The site to be covered on this ACT domain-containing protein from Terriglobus mixed two kinds of chemistry. A helix presented aromatic, charged and small side chains close together, while the neighbouring strand offered backbone hydrogen-bonding groups among threonines and aliphatic residues. A nanobody (VHH) had to fit both at once. All structures and outcomes described here came from computation, and none was measured.

Target sequence: MTWTFELSATQTHLFFQRVLQVFETQRVNIRSFTGESSQNTITITVRFDCEVQHAYRIEALLHRLSGMDTITVQCHP

Starting nanobody: QVQLQESGGGLVQAGGSLRLSCAVSGITSSKYHNYWYRQAPGKQRELVAIIYPGGITFYADSAKGRFTISRDNTKNTVYLQMDNLKPEDTAVYYCNANVNGRHYWGQGTQVTVSS

Here is the predicted structure of the unmutated complex.
Amino acid sequence: MTWTFELSATQTHLFFQRVLQVFETQRVNIRSFTGESSQNTITITVRFDCEVQHAYRIEALLHRLSGMDTITVQCHP
Amino acid sequence: QVQLQESGGGLVQAGGSLRLSCAVSGITSSKYHNYWYRQAPGKQRELVAIIYPGGITFYADSAKGRFTISRDNTKNTVYLQMDNLKPEDTAVYYCNANVNGRHYWGQGTQVTVSS
Repeated sequence: MTWTFELSATQTHLFFQRVLQVFETQRVNIRSFTGESSQNTITITVRFDCEVQHAYRIEALLHRLSGMDTITVQCHP
Repeated sequence: QVQLQESGGGLVQAGGSLRLSCAVSGITSSKYHNYWYRQAPGKQRELVAIIYPGGITFYADSAKGRFTISRDNTKNTVYLQMDNLKPEDTAVYYCNANVNGRHYWGQGTQVTVSS
């Protein structure tokens, strides 16, 4: 399954690196990783492949990051 | 349209319990994620708990062991049972649903924990 996660967060130290580290330690196939930073906010969009239970675990891990607010999750079967 | 309505907030003494409810309407599918967030004055909104389709749950460290998220699919209602409440749990609590790649928010319910 292909997933799109859109992360919305406030600026925190090394936020881009911490997000990328979560995906890399989970050893998923990352299709794209894009990010924009504007004043006090960061938006990151990640497209990747994994099974449903693994995607839920990745969302949970991402919510542990300082500054994380919402994660919009979409599955593309 | 998708609408969420929280209830069950109020004033409670430390060590007490509250149960929050979130009525979800305007959804024709049970394949959506539910969240509880909270926001204290002057602080960033923070995640409290998640419940996924199939009943899988996640809790923030501040909530783990004290709070329980649950969902009644027959009533389209999400609950947050809050036990052993502390003054630092004082916040507006928001119900949220992620439906087809969009987040929907309730209006919030105030929880105040007095020492």

Numbering runs sequentially along each chain, without an antibody scheme. At the start, binder H33, Y35, L47, Y52, I56 and F58 faced the target helix bearing Y56, E59, A60, H63 and R64. Binder Y37, Q44, R45, H103 and W105 engaged the stretch from target G67 to T72.

The first design changed P to I at position 53, in CDR2, and was predicted to diminish binding relative to the start. The proline had only grazed target Y56. Isoleucine made no lasting contact, and binder H33 lost its packing on target V73, so proline may have helped by shaping the loop.

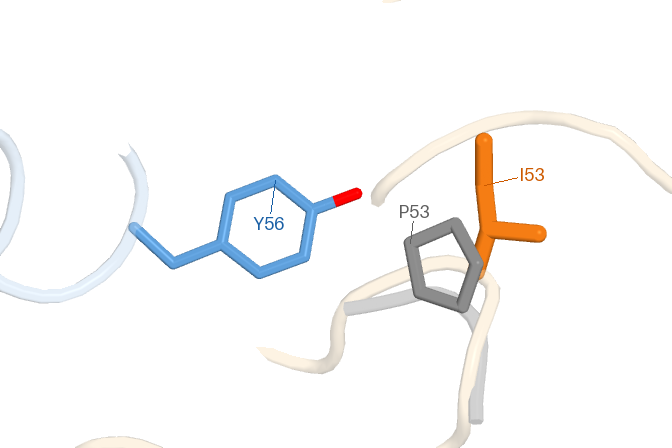
P to I at position 53 near target Y56, with the old side chain gray, the new one orange and target residues blue. These views use one predicted model apiece and draw its polar contacts as dashes; the text counts only contacts that most of the models share.

Next came S to I at position 29 with Y to F at position 52. Computed binding went up, and the pair became the current lead. CDR1 position 29 lacked steady contact either way. In CDR2, F52 kept the tyrosine's packing on target Y56 and E59 while giving up its hydrogen bonds to both. Binder H33 gained a hydrogen bond to target E59, and binder Y35 stopped packing there. Neither mutation could be credited alone.

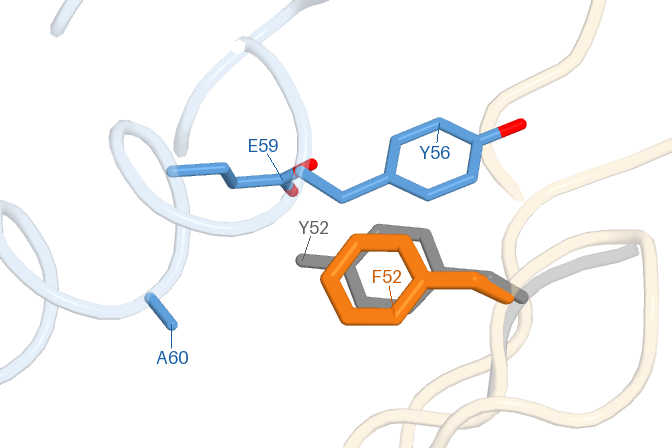
Y to F at position 52, with target Y56, E59 and A60.

Changing I to P at position 56 outperformed the current lead in silico and was kept. This CDR2 isoleucine had by then only brushed target Q53 and Y56, and proline held no steady contact. The contacts did not explain the gain, though a stiffer loop was one possibility.

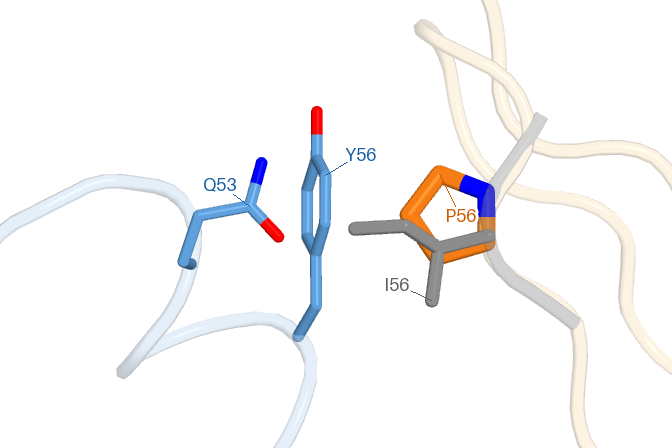
I to P at position 56, with target Q53 and Y56.

Y to F at position 35, together with F to L at position 58, was predicted to diminish binding sharply. The model could no longer place the nanobody reliably. The mutations removed the CDR1 hydroxyl that bonded to target E59 and the CDR2 ring that lay on target A60, H63 and R64. Either loss could have been responsible.

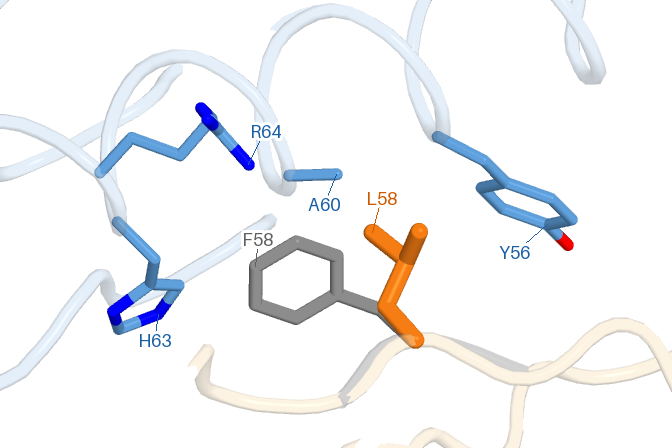
F to L at position 58, laid onto the earlier pose, with target Y56, A60, H63 and R64.

With H to R at position 33, computed binding fell steeply, and no dependable pose emerged. This CDR1 histidine had packed on target Y56 and V73 while hydrogen-bonding to E59. Arginine could in principle pair with that glutamate, but its long chain probably fitted poorly where a compact ring had sat.

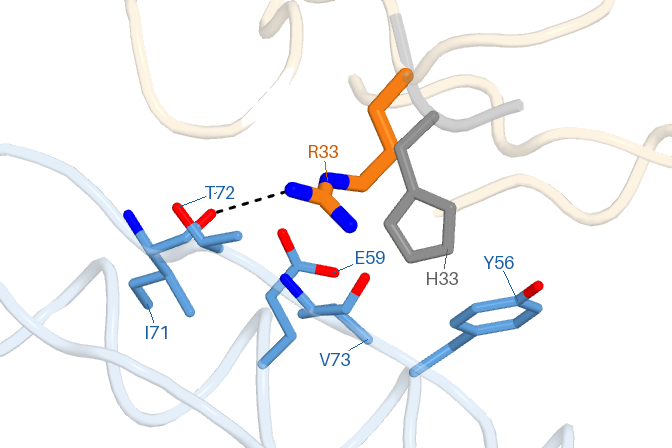
H to R at position 33, with target Y56, E59 and V73.

A design combining I to R at position 50 and F to W at position 52 underperformed badly in silico. R50 traded packing on target H63 for a salt bridge with E59 and a hydrogen bond to the Y56 backbone. W52 extended the old packing to target W3, A55 and V73 and also bonded to E59. However, binder H33 lost its contacts with target Y56 and E59, and binder P53 left Y56 as P56 reached it. The two bulky newcomers may have crowded out their neighbours.

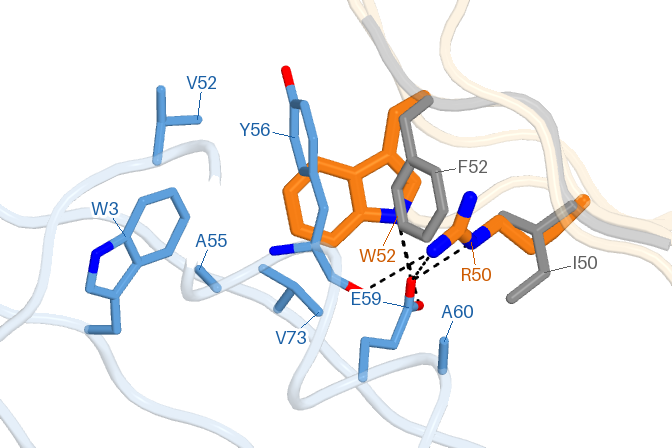
F to W at position 52 and I to R at position 50, with target W3, A55, Y56, E59 and V73.

On its own, F to L at position 52 sent computed binding far down and left the pose uncertain. A short, branched side chain apparently could not replace the ring's broad contact with target Y56 and E59.

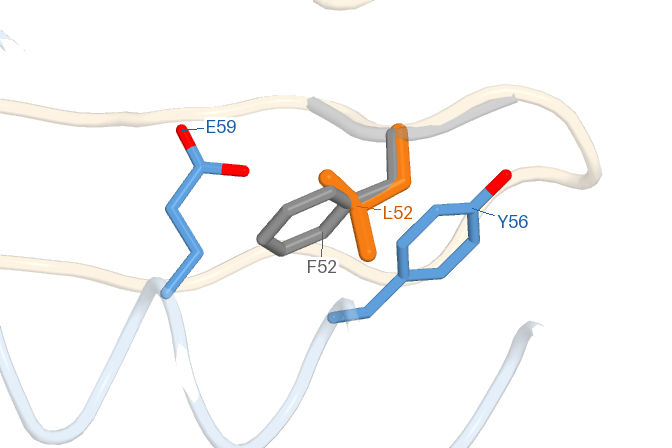
F to L at position 52, laid onto the earlier pose, with target Y56 and E59.

F to M at position 52 was likewise predicted to diminish binding greatly, again without a trustworthy pose. Methionine is longer and more flexible than leucine, which suggested that hydrophobic reach alone was insufficient against target Y56 and E59.

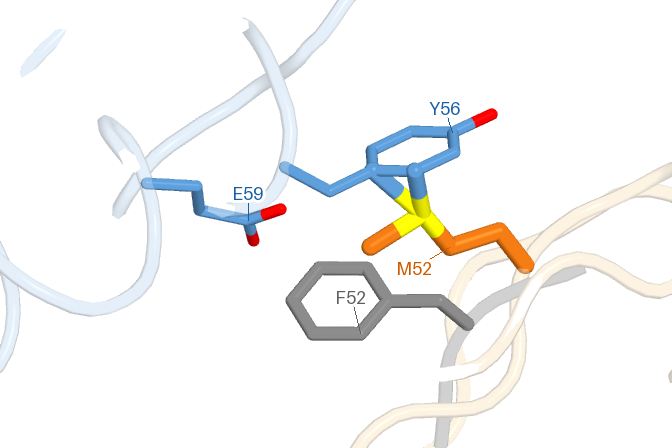
F to M at position 52, with target Y56 and E59.

Pairing F to Y at position 52 with P to R at position 56 underperformed in silico. Tyrosine regained its hydrogen bond to the target Y56 backbone but no longer packed on E59. Arginine merely skimmed target Q53, and binder I50 came off target H63. The added polar groups seemed not to repay the lost packing.

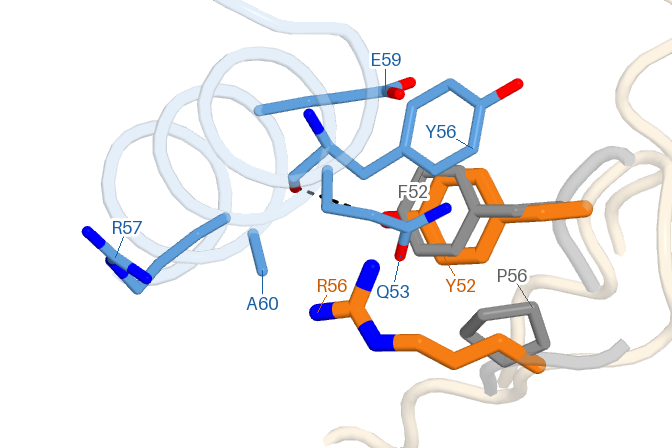
F to Y at position 52 and P to R at position 56, with target Q53, Y56 and E59.

Computed binding dropped a long way after I to V at position 50 and G to F at position 101. The shorter valine lost touch with target H63. In CDR3, phenylalanine packed on target T4, T72 and Q74, where glycine had only skirted the strand. Lost helix contact or lost glycine flexibility might have outweighed that new surface.

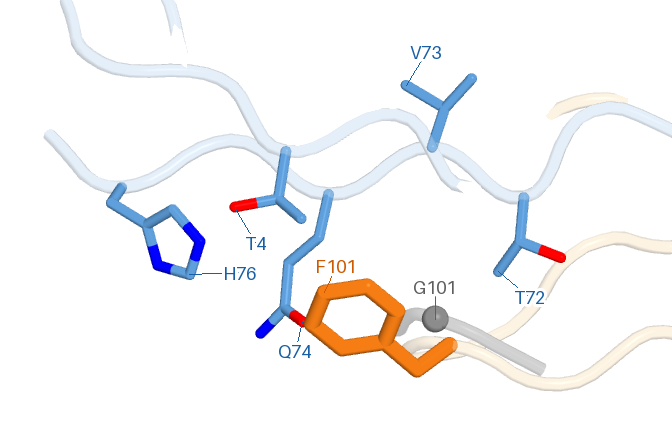
G to F at position 101, with target T4, T72, V73 and Q74.

H to K at position 33 plus P to G at position 53 heavily underperformed the current lead in silico. No reliable pose was found. Lysine lacked the ring that had rested on target Y56 and V73, while glycine removed proline's packing on target Y56 and presumably loosened CDR2.

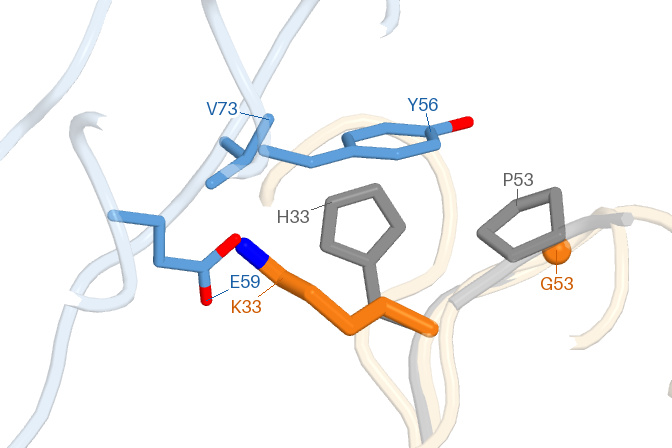
H to K at position 33 and P to G at position 53, laid onto the earlier pose, with target Y56, E59 and V73.

V to A at position 99 was predicted to boost binding, and this design became the current lead. Neither side chain made steady contact from this CDR3 position. Elsewhere, binder I50 gained packing on target E59 and binder N98 on target T72, so the smaller residue may have let the nanobody settle closer.

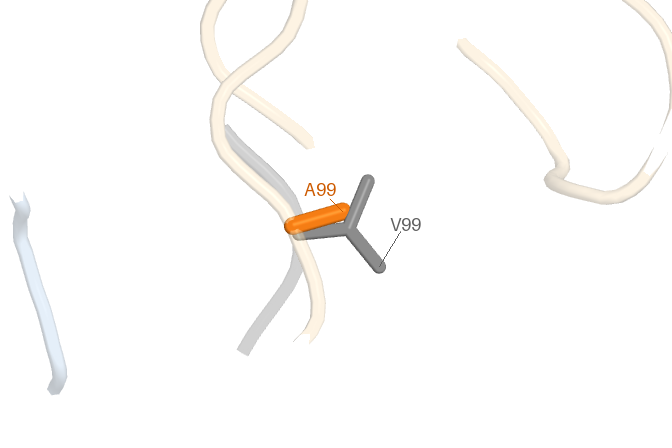
V to A at position 99, with no target residue near enough to be drawn.

When F to M at position 52 accompanied F to Y at position 58, computed binding went down markedly. M52 kept target Y56 but lost E59, and Y58 kept target A60 but lost R64. Binder H33, Y37 and I50 also shed packing on target V73, D69 and E59, respectively. Methionine had already fared poorly alone, so the tyrosine's share was unclear.

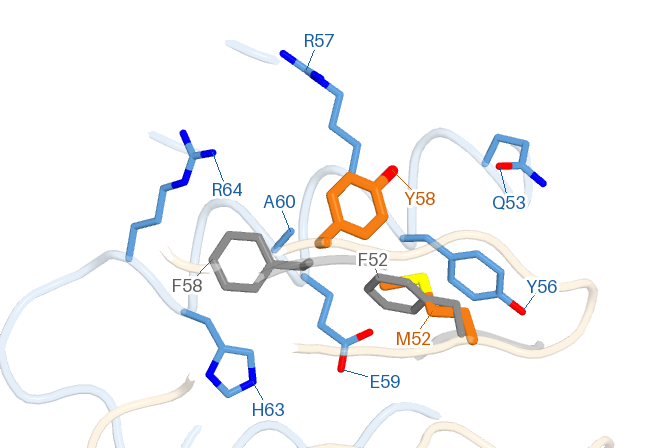
F to Y at position 58 and F to M at position 52, with target Y56, E59, A60 and R64.

Another design joined H to Y at position 33 with F to M at position 52 and was predicted to diminish binding severely. Its placement was uncertain. Both residues that had packed against target Y56 and engaged E59 were replaced, and the larger ring at 33 evidently did not compensate for methionine.

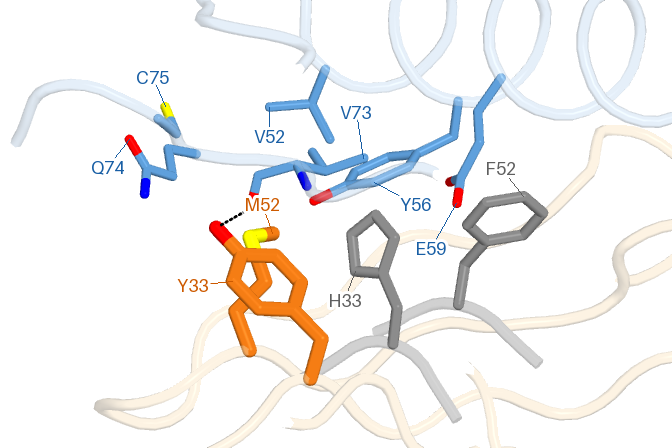
H to Y at position 33 and F to M at position 52, with target Y56, E59 and V73.

The single mutation F to Q at position 58 underperformed by a wide margin in silico, yielding no credible pose. Phenylalanine had covered target A60 and R64. A flexible amide was probably a poor partner for alanine's methyl group and the nonpolar stem of arginine.

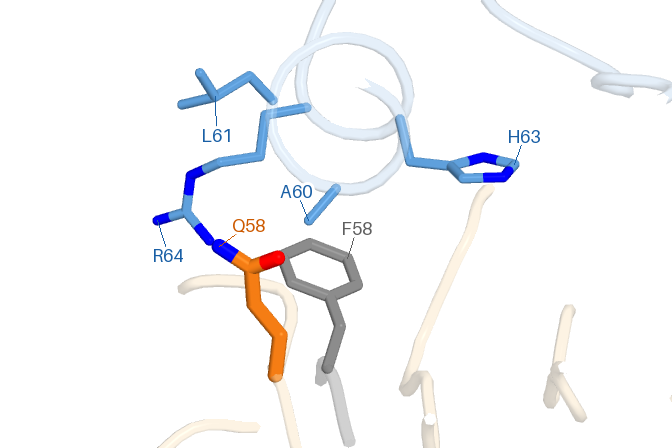
F to Q at position 58, with target A60, H63 and R64.

Reverting F to Y at position 52, this time alone, brought computed binding down. The hydrogen bond to the target Y56 backbone returned, and binder H103 gained one to the target T72 backbone. Yet position 52 lost its packing on target E59, and binder P53 left target Y56. This isolated the hydroxyl as unfavourable here, perhaps because it shifted the ring.

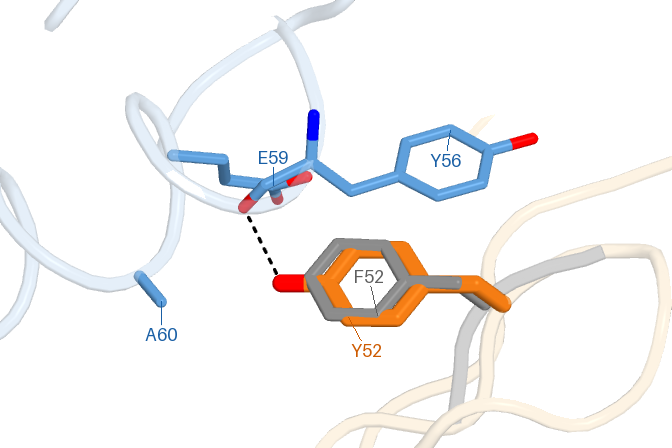
F to Y at position 52, with target Y56, E59 and A60.

F to R at position 52 with N to L at position 98 outperformed the current lead in silico and replaced it. R52 packed on target Y56, bonded to its backbone and formed a salt bridge with E59, while binder H33 and Y35 lost their hydrogen bonds to that glutamate. In CDR3, L98 kept the packing on target T72 and exchanged a hydrogen bond to the V73 backbone for packing on V73. Binder P56 took over from P53 against target Y56, and binder H103 gained a hydrogen bond to target T72. Both mutations looked chemically suitable, but their contributions were not separated.

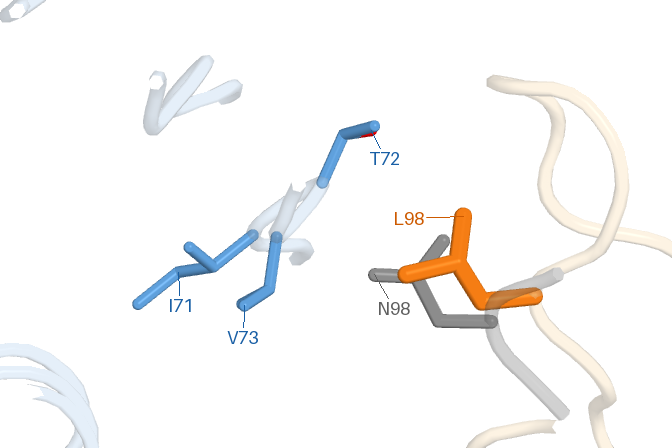
N to L at position 98, with target I71, T72 and V73.

L to H at position 98 was predicted to diminish binding substantially. Histidine still packed on target T72 and V73 and restored the hydrogen bond to the V73 backbone, but binder I50 lost its packing on target E59. A nonpolar side chain appeared to suit this spot better than a hydrogen bond did.

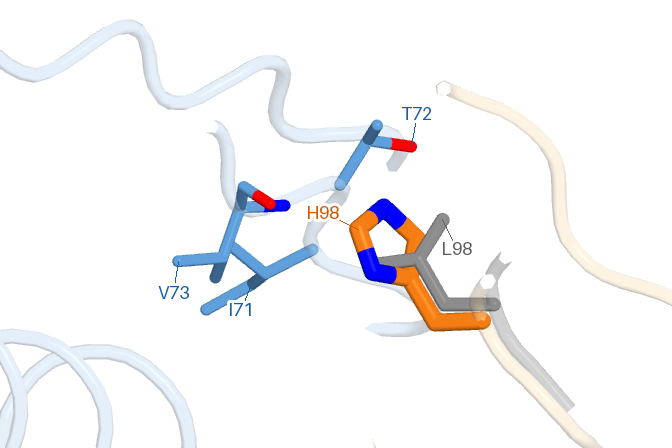
L to H at position 98, with target I71, T72 and V73.

The best design overall carried I29, R52, P56, L98 and A99. It far outperformed the start in silico, with a confidently predicted interface.

Final nanobody: QVQLQESGGGLVQAGGSLRLSCAVSGITISKYHNYWYRQAPGKQRELVAIIRPGGPTFYADSAKGRFTISRDNTKNTVYLQMDNLKPEDTAVYYCNALANGRHYWGQGTQVTVSS

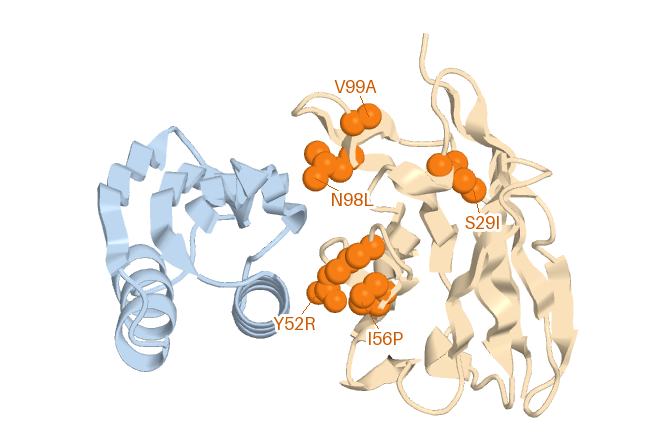
The whole final complex, with the target pale blue, the binder pale orange and side chains that differ from the start as orange spheres.

Against the target helix, the predictions favoured a compact histidine at binder position 33 for target Y56 and V73, and phenylalanine at 58 over target A60. Position 52 did best when it engaged both target Y56 and E59, either as phenylalanine or, alongside L98, as arginine. Along the strand, they favoured nonpolar L98 on target T72 and V73, with a small residue at 99. Prolines at binder positions 53 and 56 were also preferred. Binder Y37, Q44, R45, L47, D61, H103 and W105 completed the modelled interface, including salt bridges from R45 to target D69 and from D61 to target R64, but were never varied.

The predictions argued against arginine at 33, leucine, methionine or tyrosine at 52, glutamine at 58 and histidine at 98. Replacing I50 also fared poorly, though only in combinations. Extra hydrogen bonds or bulk tended not to raise computed binding when they came at the cost of existing packing around target Y56, E59 and H63.